# Design review: an antibody Fv against Acidianus ubiquitin

The target was ubiquitin from Acidianus, a genus of archaea, and the binder was an antibody Fv made of a VH and a VL domain. All structures and all effects on binding described here were computed from models, and none has been tested at the bench. Residues are numbered sequentially along each chain, not by an antibody numbering scheme.

Target sequence: MTKVILLGPLSQTFGFKEKEIQANTLFDIINAVDSGKHILIDGEKIRSGFIILIDGIDSRLYSNANIKQDSVISIIPVNHGG

Starting binder, VH then VL: VH: EVQLVESGGGLVQPGGSLRLSCAASGFYTDYIVLHWVRQAPGKGLEWVASISIRDGSTSYADSVKGRFTISADTSKNTAYLQMNSLRAEDTAVYYCARSLVGGPYPPSPFQYWGQGTLVTVSS VL: DIQMTQSPSSLSASVGDRVTITCRASQSIGNYLAWYQQKPGKAPKLLIYSKDNLMSGVPSRFSGSRSGTDFTLTISSLQPEDFATYYCQQAPGKSKTLTFGQGTKVEIK

Predicted starting complex, target first:
């Protein structure tokens, strides 16, 4: 089970701070958290406006190939988009 | 992408002061920790100071406490290192670096680095 | 404060050799150790975090491991582009101070 941590206002938006998710890819993990609300997911893609960390590393610097069962995923809202 | 650009290095006499800047481009979030790391000529890396953007907390290496002050201006996406009472042993290339805080754990390793600015403290 | 003792200070090796660099923490830091590569005139580059996780684009010949407070960086088959100085760093624990090892210069002979 991968742990997902919601930071800033996201925890109030979704009603939890942490949740364990059983999924194999970053997209499937984020999609499970999103639960059809279309806050994190837009169609087949994760929305911009968030930083997603895999074990503390920005997912854009990490290949996504090795999300481990004990990994921690953190979702951070961006104050200013790049 | 994220880019970090240091500036403000130069030659200064012992006892003098200098202010370094680290301008960042790319994304910004309150969950950034900004760091200064220095490297004296021919020597290894030495962590100098850190600032957490979210709560403003700071930390310093013992070698610089009371002389250096780290700060950030979030409206300019810029970090600063105010260096006072400079000594010859402060001569180094100063790098800024960035890490992200994603939960109850302390800051992650430094995944973004600038290219450095040289500070020379010499008579 | 946590001290990071890195060994050796330098080594020379041939292309194709297996290279091992060791970093010892003075106290337990869990798995929270990072490895950086620095080439002359360049900023350090993060290679490995949390003891054994490779950053994107890092060749699979690099690996990390832990035994207690001893951490190891291994290059299984040294390549010409691998000569550089390598640093370990205590990644975050409860302490706000962050410490690098003194570095290991790898020279290709």
């Amino acid at each position: 089970m991968t742990k997902v941590i919601l930071l800033g206002p996201l925890s109030q938006t979704f009603g939890f701070k942490e949740k364990e998710i059983q999924a194999n890819t970053l997209f499937d993990i984020i999609n499970a958290v999103d639960s059809g609300k279309h806050i994190l997911i837009d169609g087949e893609k994760i929305r911009s406006g968030f930083i997603i960390l895999i074990d503390g590393i920005d997912s854009r610097l990490y290949s996504n190939a090795n999300i481990k069962q004990d990994s921690v995923i953190s979702i951070i809202p961006v104050n200013h988009g790049g | 992408e994220v880019q970090l650009v240091e500036s403000g290095g130069g030659l200064v006499q012992p006892g003098g002061s200098l202010r370094l800047s680290c301008a960042a481009s790319g994304f910004y979030t309150d969950y950034i920790v900004l760091h200064w790391v220095r490297q004296a000529p021919g020597k290894g890396l030495e962590w100098v100071a850190s600032i957490s953007i979210r709560d403003g907390s700071t930390s310093y290496a013992d070698s610089v406490k009371g002389r250096f002050t780290i700060s950030a201006d979030t409206s300019k996406n810029t970090a600063y290192l105010q260096m006072n009472s400079l000594r010859a042993e402060d001569t180094a290339v100063y790098y800024c670096a960035r890490s992200l805080v994603g939960g109850p754990y302390p800051p992650s390793p430094f995944q973004y680095w600038g290219q450095g600015t040289l500070v020379t403290v010499s008579s | 404060d946590i001290q990071m003792t890195q060994s050796p200070s330098s080594l020379s090796a041939s292309v194709g050799d297996r290279v091992t660099i060791t970093c010892r923490a003075s106290q337990s830091i869990g798995n929270y150790l990072a490895w950086y590569q620095q080439k002359p005139g360049k900023a350090p580059k993060l290679l490995i975090y949390s003891k054994d996780n490779l950053m994107s684009g890092v060749p699979s010949r690099f690996s990390g491991s832990r035994s207690g407070t001893d951490f190891t960086l291994t290059i299984s088959s040294l390549q010409p582009e691998d000569f550089a100085t390598y640093y370990c760093q205590q990644a975050p624990g409860k302490s706000k101070t962050l410490t690098f090892g003194q570095g290991t210069k790898v020279e290709i002979k």

The site on the target combined a greasy strip with more polar edges. Its strands supplied I5, L7, I51, L53, V72, S74 and I76. Loops supplied G8, the run from D55 to D58, Y62 to N64, and V78 to H80, while R60 and L61 came from a helix. In the starting model, CDR-H1 of VH lay along L7, I51 and the 76–80 stretch. CDR-H3 reached from L53 and S74 to G56, D58 and L61, and VL covered I57, L61 and Y62 with Y49 and CDR-L2. Each variant below was built on the current lead, meaning the best design up to that point, and was compared with it.

1. The first variant made one change in CDR-L2, VL L54G. In the starting design, L54 made only marginal contact with the target's Y62. Against the target, the L54G variant was predicted to perform far better than the starting design, and it became the current lead. In the new model, the backbone of G54 formed hydrogen bonds with S63. VH P106 also came to rest against D55 and V72, and VL D52 hydrogen-bonded to Y62. A likely reason is that the leucine side chain had earned little here, and removing its bulk let the loop backbone sit closer to the target.

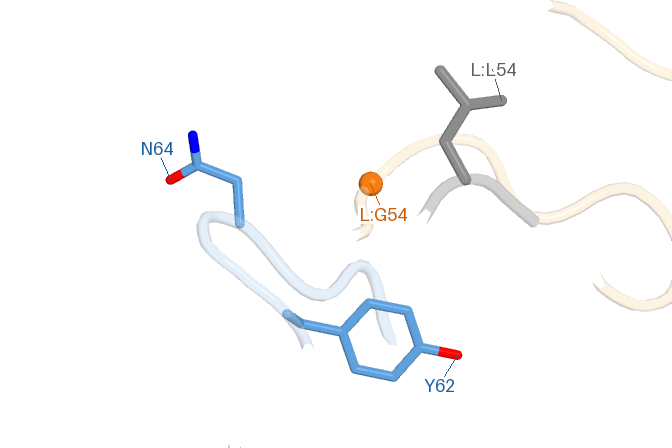
Close-up of VL L54G, with the old side chain in gray, the new residue in orange and target residues Y62 and N64 in blue. Throughout, dashed lines are the polar contacts of just the one model drawn; the text counts only contacts that most of the models share.

2. Two neighbors in CDR-H1 changed together, VH D30P + Y31R. D30 had no steady contact with the target in the current lead. Y31 lay against L7, G8 and I76, and its side chain hydrogen-bonded to the backbone of G8. With both changes, the binder was predicted to hold on to the target about as tightly as the current lead, which was kept. R31 still covered L7 and I76 but lost the bond to G8, and P30 touched nothing steadily. The long carbon chain of arginine may have stood in for part of the tyrosine ring, though the pair was only tested together.

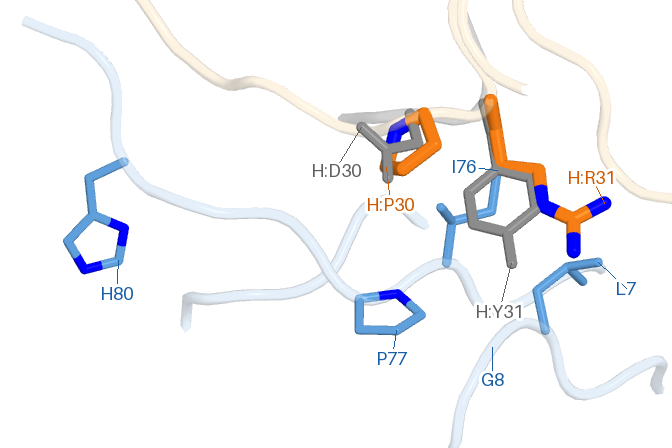
Close-up of VH D30P and Y31R, with target residues L7, G8, I76, P77 and H80.

3. This variant combined VH F27Y + VH G103V + VL Y49D. F27 packed against I51 and V78, G103 lay near L7 with little contact, and VL Y49 covered I57. The triple substitution was predicted to reduce affinity for the target, so it was not carried forward. Y27 kept its packing and added a hydrogen bond to D58, and V103 packed on L7. D49, however, gave up I57 for a hydrogen bond to Y62, and the backbone bond from VH G102 to S74 disappeared. Replacing an aromatic ring with a charged side chain beside I57 probably cost something, but the three effects cannot be separated.

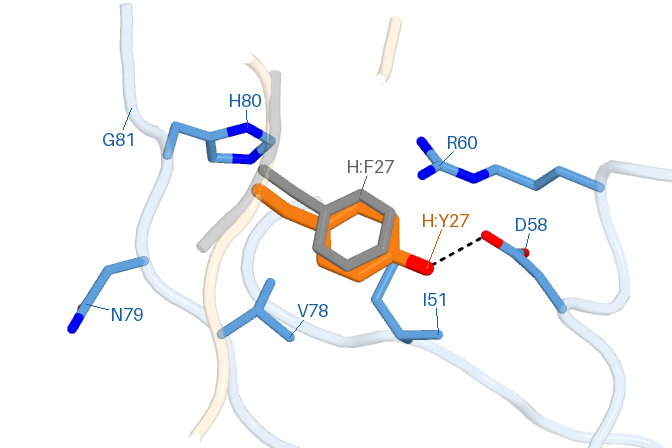
Close-up of VH F27Y, with target residues I51, D58, R60, V78, N79, H80 and G81.

4. The next variant paired VH F27I + S108N. F27 packed on I51 and V78. S108, in CDR-H3, lay against G56 and hydrogen-bonded through its side chain to that residue's backbone. The model gave the F27I + S108N variant a much lower affinity than the current lead, which stayed in place. I27 kept I51 but lost V78, and N108 still touched G56 without the hydrogen bond. Isoleucine is smaller than phenylalanine and has no ring, which may explain the lost coverage. The share of each change remains unknown.

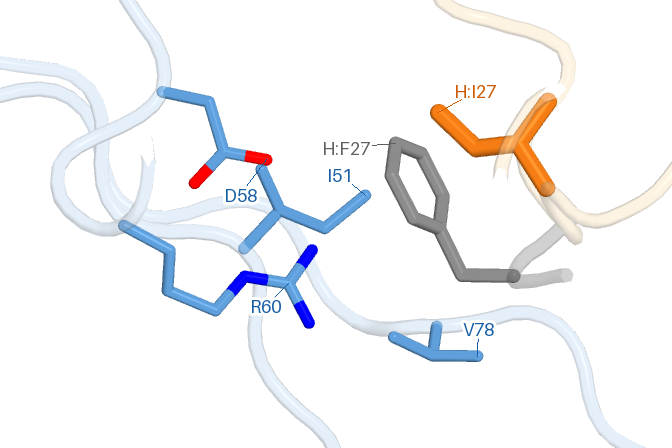
Close-up of VH F27I, with target residues I51, D58, R60 and V78.

5. Three changes came together here, VH Q111I + VL Y49R + VL M55W. The Q111 side chain hydrogen-bonded to the backbones of G56 and D58 and packed on I57 and L61. VL Y49 covered I57, and M55 packed on L61 and Y62. A binder carrying all three was expected to lose a large part of its affinity, and the lead did not change. I111 kept only L61. R49 reached the backbone of D55 while still touching I57, and W55 covered I57, L61 and Y62. The two new VL side chains gained contacts, so the lost hydrogen bonds of Q111 are the more plausible cost, though this variant does not isolate them.

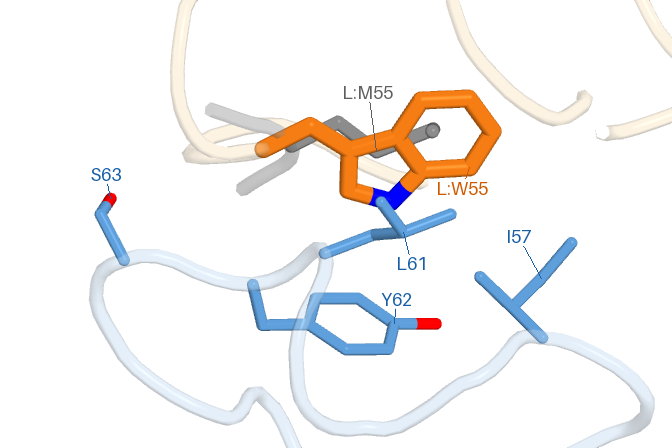
Close-up of VL M55W, with target residues I57, L61, Y62 and S63.

6. A single change in CDR-H3 followed, VH Y105N. Y105 sat at the margin of the interface, just within reach of I5 and V72. The Y105N substitution was predicted to reduce affinity for the target, and the lead was retained. N105 stayed near V72 only, and S108 no longer packed on G56. A small polar side chain is probably a poorer neighbor than a tyrosine ring for these greasy residues.

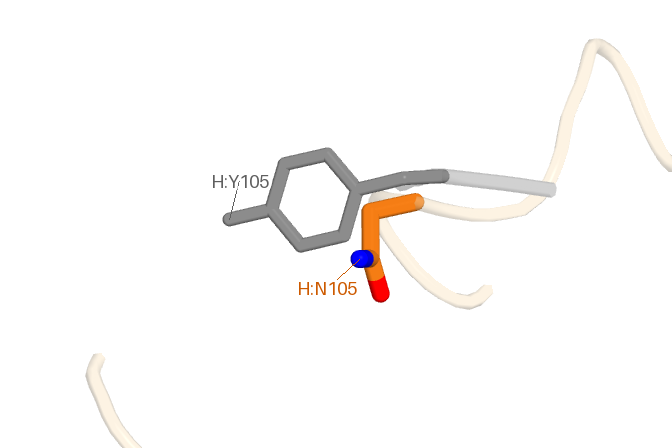
Close-up of VH Y105N, where no target residue is close enough to be drawn.

7. VH G103V was then tried alone. G103 lay close to L7 without real packing. After G103V, the binder was predicted to hold on to the target far more loosely than the current lead, which therefore stood. V103 found no steady contact, and the backbone hydrogen bonds from VH G102 to S74 and from VL G54 to S63 were both lost. The likely reason is that this turn of CDR-H3 had little room for a branched side chain. The G102 bond had also vanished in the earlier triple that contained G103V.

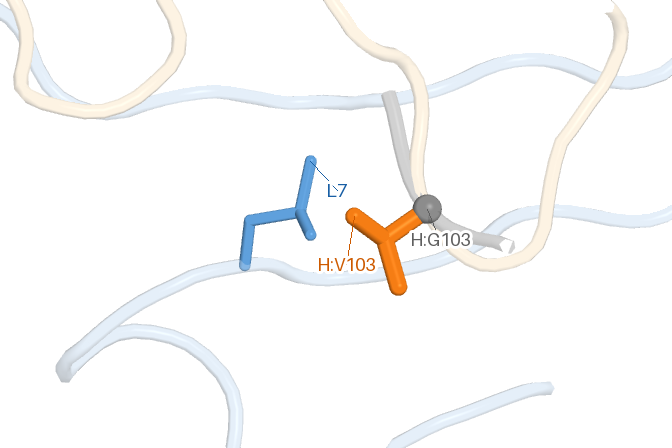
Close-up of VH G103V, with target residue L7.

8. VH D30Y + Y112W changed one residue in each of two loops. D30 still had no steady contact, while Y112 hydrogen-bonded to D58. Against the target, this variant was predicted to perform worse than the current lead, and neither change was kept. W112 packed on D58 but no longer hydrogen-bonded to it, and Y30 only grazed N79. Losing that polar contact with an acidic residue may have mattered more than the larger ring, although D30Y could also have contributed.

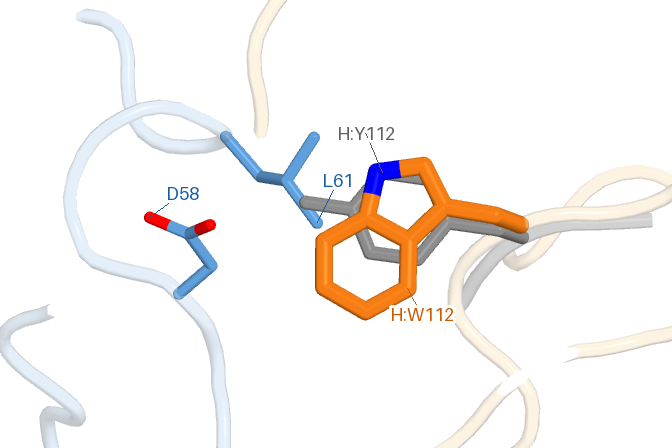
Close-up of VH Y112W, with target residues D58 and L61.

9. VL S56Q altered the end of CDR-L2, where the backbone of S56 paired with the backbone of L61. The predicted affinity matched that of the current lead, so the serine stayed. Q56 kept the backbone pairing and added packing on Y62. Because the main contact came from the backbone, the identity of the side chain probably counted for little.

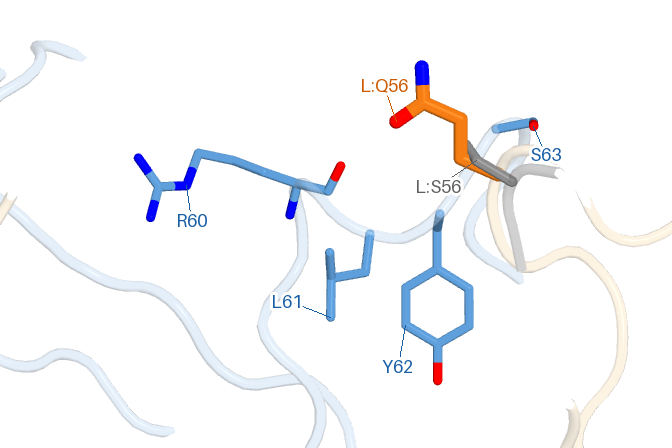
Close-up of VL S56Q, with target residues R60, L61, Y62 and S63.

10. The next variant joined VH Y31I + VL G54L. Y31 packed on L7, G8 and I76 and bonded to the backbone of G8, and G54 held S63 through its backbone. Should the binder carry both changes, its affinity was predicted to fall far below that of the lead, which was kept. The model did not settle on a dependable placement for this complex, so its new contacts cannot be read. Isoleucine cannot replace the hydrogen bond of Y31, and G54L restored the leucine of the starting design. Either could be responsible.

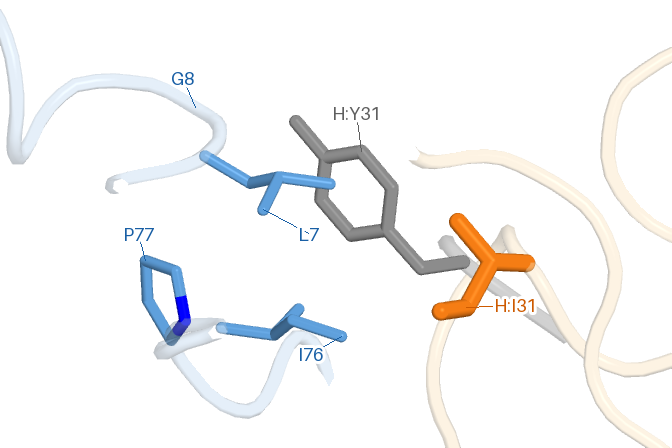
Close-up of VH Y31I, with target residues L7, G8, I76 and P77.

11. VH Y28I was tested alone. Y28 paired with N79 through its backbone, with its ring toward the H80 end of the site. The Y28I substitution was predicted to reduce affinity strongly, and the lead was unchanged. The backbone pairing with N79 survived, so it cannot account for the loss. The missing aromatic ring is the likelier cause. VL D52 also lost its contacts with Y62.

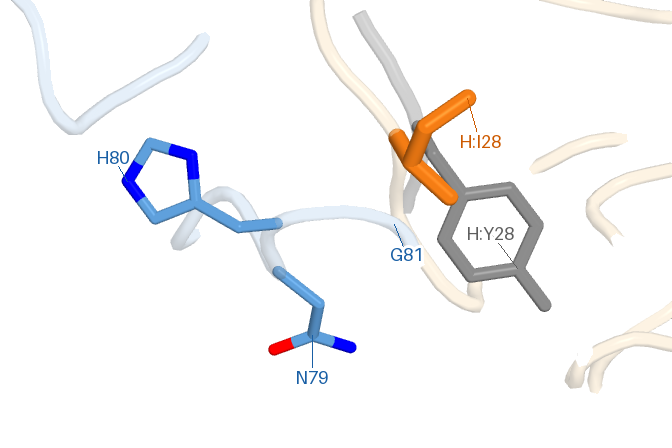
Close-up of VH Y28I, with target residues N79, H80 and G81.

12. Another triple followed, VH P106Y + VH Q111N + VL G54L. P106 packed on D55 and V72, Q111 held the backbones of G56 and D58 and covered I57 and L61, and G54 bonded to S63. The binder with these changes was predicted to hold on to the target more loosely than the current lead, so none was adopted. Y106 swung to K3, I5 and V72, while L54 kept its backbone bonds to S63. N111 touched only I57, and the side-chain bonds of S108 to G56 and Y112 to D58 were gone. Asparagine is shorter than glutamine and probably could not span the same gap, but the changes were not separated.

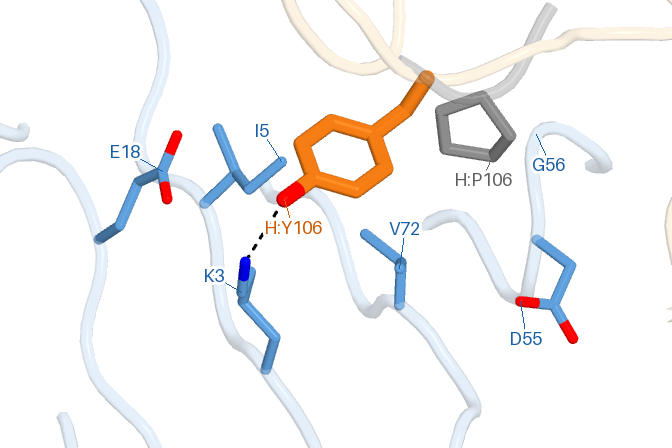
Close-up of VH P106Y, with target residues K3, I5, E18, D55, G56 and V72.

13. VH D30N + VL M55L was a milder pair. D30 had no steady contact, and M55 packed on L61 and Y62. This variant was predicted to perform better than the current lead and replaced it. L55 packed on the same two residues, and N30 came near N79. VL D52 formed a salt bridge with K68, and the S56 side chain bonded to the backbone of L61. Leucine evidently suited the greasy patch in the model, but the contacts do not show which change brought the gain.

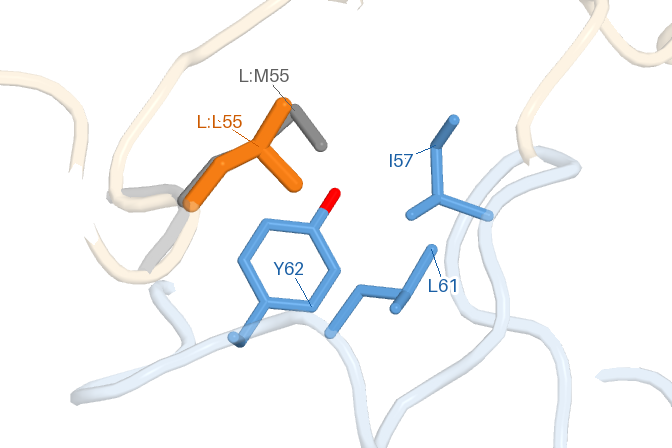
Close-up of VL M55L, with target residues I57, L61 and Y62.

14. On this new lead came VH L34E + VH P106V + VL Y49F. L34 did not touch the target, P106 packed on D55 and V72, and Y49 covered I57. Predicted affinity increased relative to the current lead, and all three changes were carried forward. F49 still packed on I57, E34 remained away from the target, and V106 made only light contact with I5, G56, V72 and S74. Phenylalanine keeps the ring and drops the polar hydroxyl, which may suit I57. Otherwise the contacts do not explain the improvement.

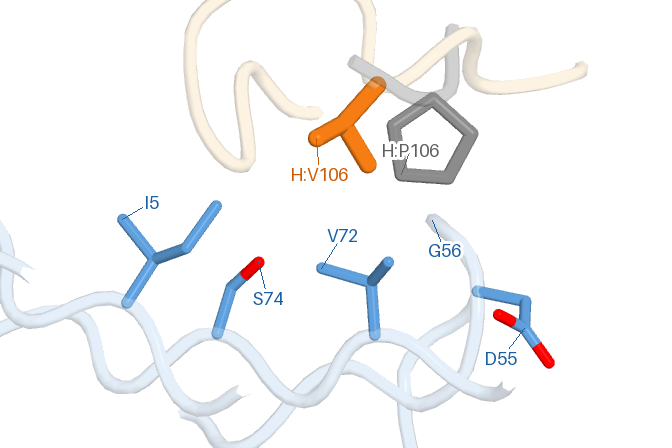
Close-up of VH P106V, with target residues I5, D55, G56, V72 and S74.

15. The next triple was VH Y28V + VH P107D + VL L55Y. Y28 now paired through its backbone with N79 and H80 and packed on both. P107 sat lightly by D55 and G56, and L55 covered I57, L61 and Y62. The combined substitution was predicted to reduce affinity, leaving the lead in place. V28 kept N79 but lost the pairing with H80, D107 gained nothing, and Y55 packed only on Y62. The smaller, ringless valine probably covered less of the target, though P107D and L55Y may share the blame.

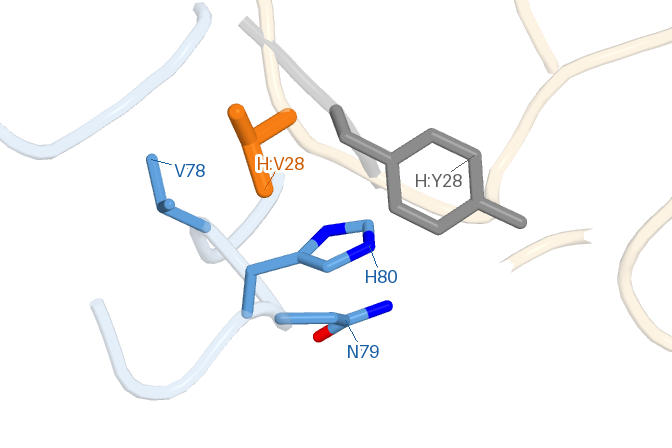
Close-up of VH Y28V, with target residues V78, N79 and H80.

16. VH Q111K was a single change at the residue that bonded to the backbones of G56 and D58 and packed on I57 and L61. A binder carrying it was expected to have far lower affinity than the current lead, which was kept. K111 touched only L61, and Y112 lost its packing on D58 and L61. The likely cost was the pair of hydrogen bonds, which lysine did not reproduce in the model.

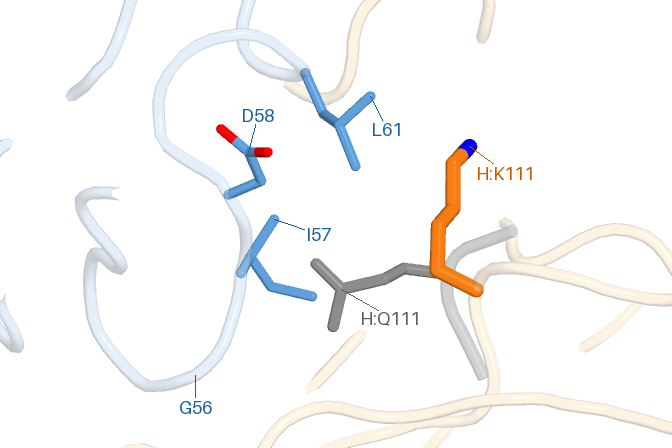
Close-up of VH Q111K, with target residues G56, I57, D58 and L61.

17. Last came VL N53S, at a CDR-L2 position with no steady contact. Predicted affinity held steady, and the lead kept its asparagine. S53 came only marginally close to Y62 and N64, which fits a position with little role in binding.

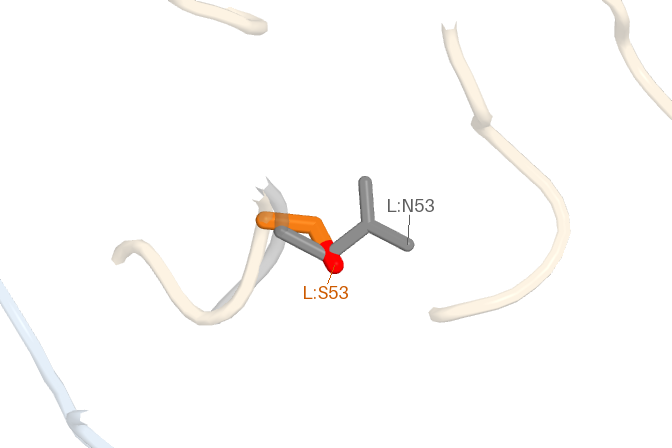
Close-up of VL N53S, where no target residue is close enough to be drawn.

The best design overall was therefore the variant from paragraph 14. It carried VH D30N, L34E and P106V with VL Y49F, L54G and M55L, and it was predicted to bind far better than the starting design.

Best binder, VH then VL: VH: EVQLVESGGGLVQPGGSLRLSCAASGFYTNYIVEHWVRQAPGKGLEWVASISIRDGSTSYADSVKGRFTISADTSKNTAYLQMNSLRAEDTAVYYCARSLVGGPYVPSPFQYWGQGTLVTVSS VL: DIQMTQSPSSLSASVGDRVTITCRASQSIGNYLAWYQQKPGKAPKLLIFSKDNGLSGVPSRFSGSRSGTDFTLTISSLQPEDFATYYCQQAPGKSKTLTFGQGTKVEIK

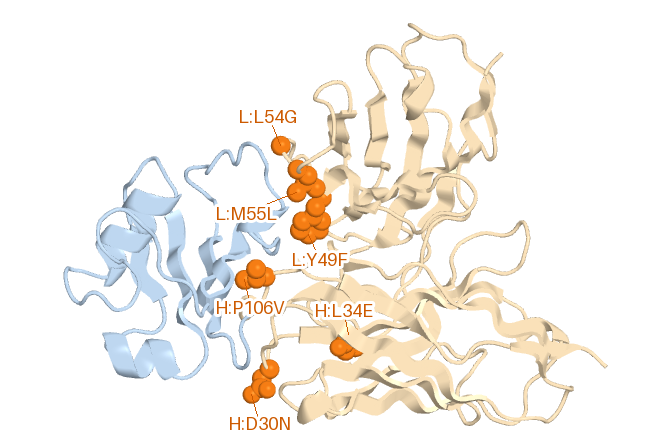
The whole final complex, with the target in pale blue, the binder in pale orange and the side chains that differ from the start shown as orange spheres.

What this target wants, as far as the predictions go, is a binder that covers its greasy strip and also satisfies the exposed backbone around it. The clearest demand was at VH 111. Glutamine bonded to the backbones of G56 and D58, and lysine alone was predicted to be much worse. Isoleucine and asparagine also lost those bonds, in combinations that fared poorly. At VH 28 the predictions favor tyrosine near N79 and H80, since isoleucine alone was costly even with the backbone pairing intact. VH 103 should stay glycine, and VH 105 is better as tyrosine than asparagine.

In CDR-L2, the predictions favor glycine at VL 54, where the backbone meets S63, and both variants that restored leucine there scored worse, though alongside other changes. A medium-sized greasy side chain such as leucine looks suitable at VL 55, and a flat aromatic one such as phenylalanine at VL 49, over I57. Tryptophan or tyrosine at 55, and aspartate or arginine at 49, appeared only in losing combinations.

Other lessons are less certain. Phenylalanine at VH 27, tyrosine at VH 31 and 112, and serine at VH 108 all make sensible contacts, but their replacements were never tested alone. VH 31 even took arginine, beside D30P, without a predicted loss. VL 53 and 56 tolerated the single changes tried, so they offer room for adjustment. The benefits of D30N, L34E and P106V remain tied to the changes made with them, and testing each alone would be a useful next step.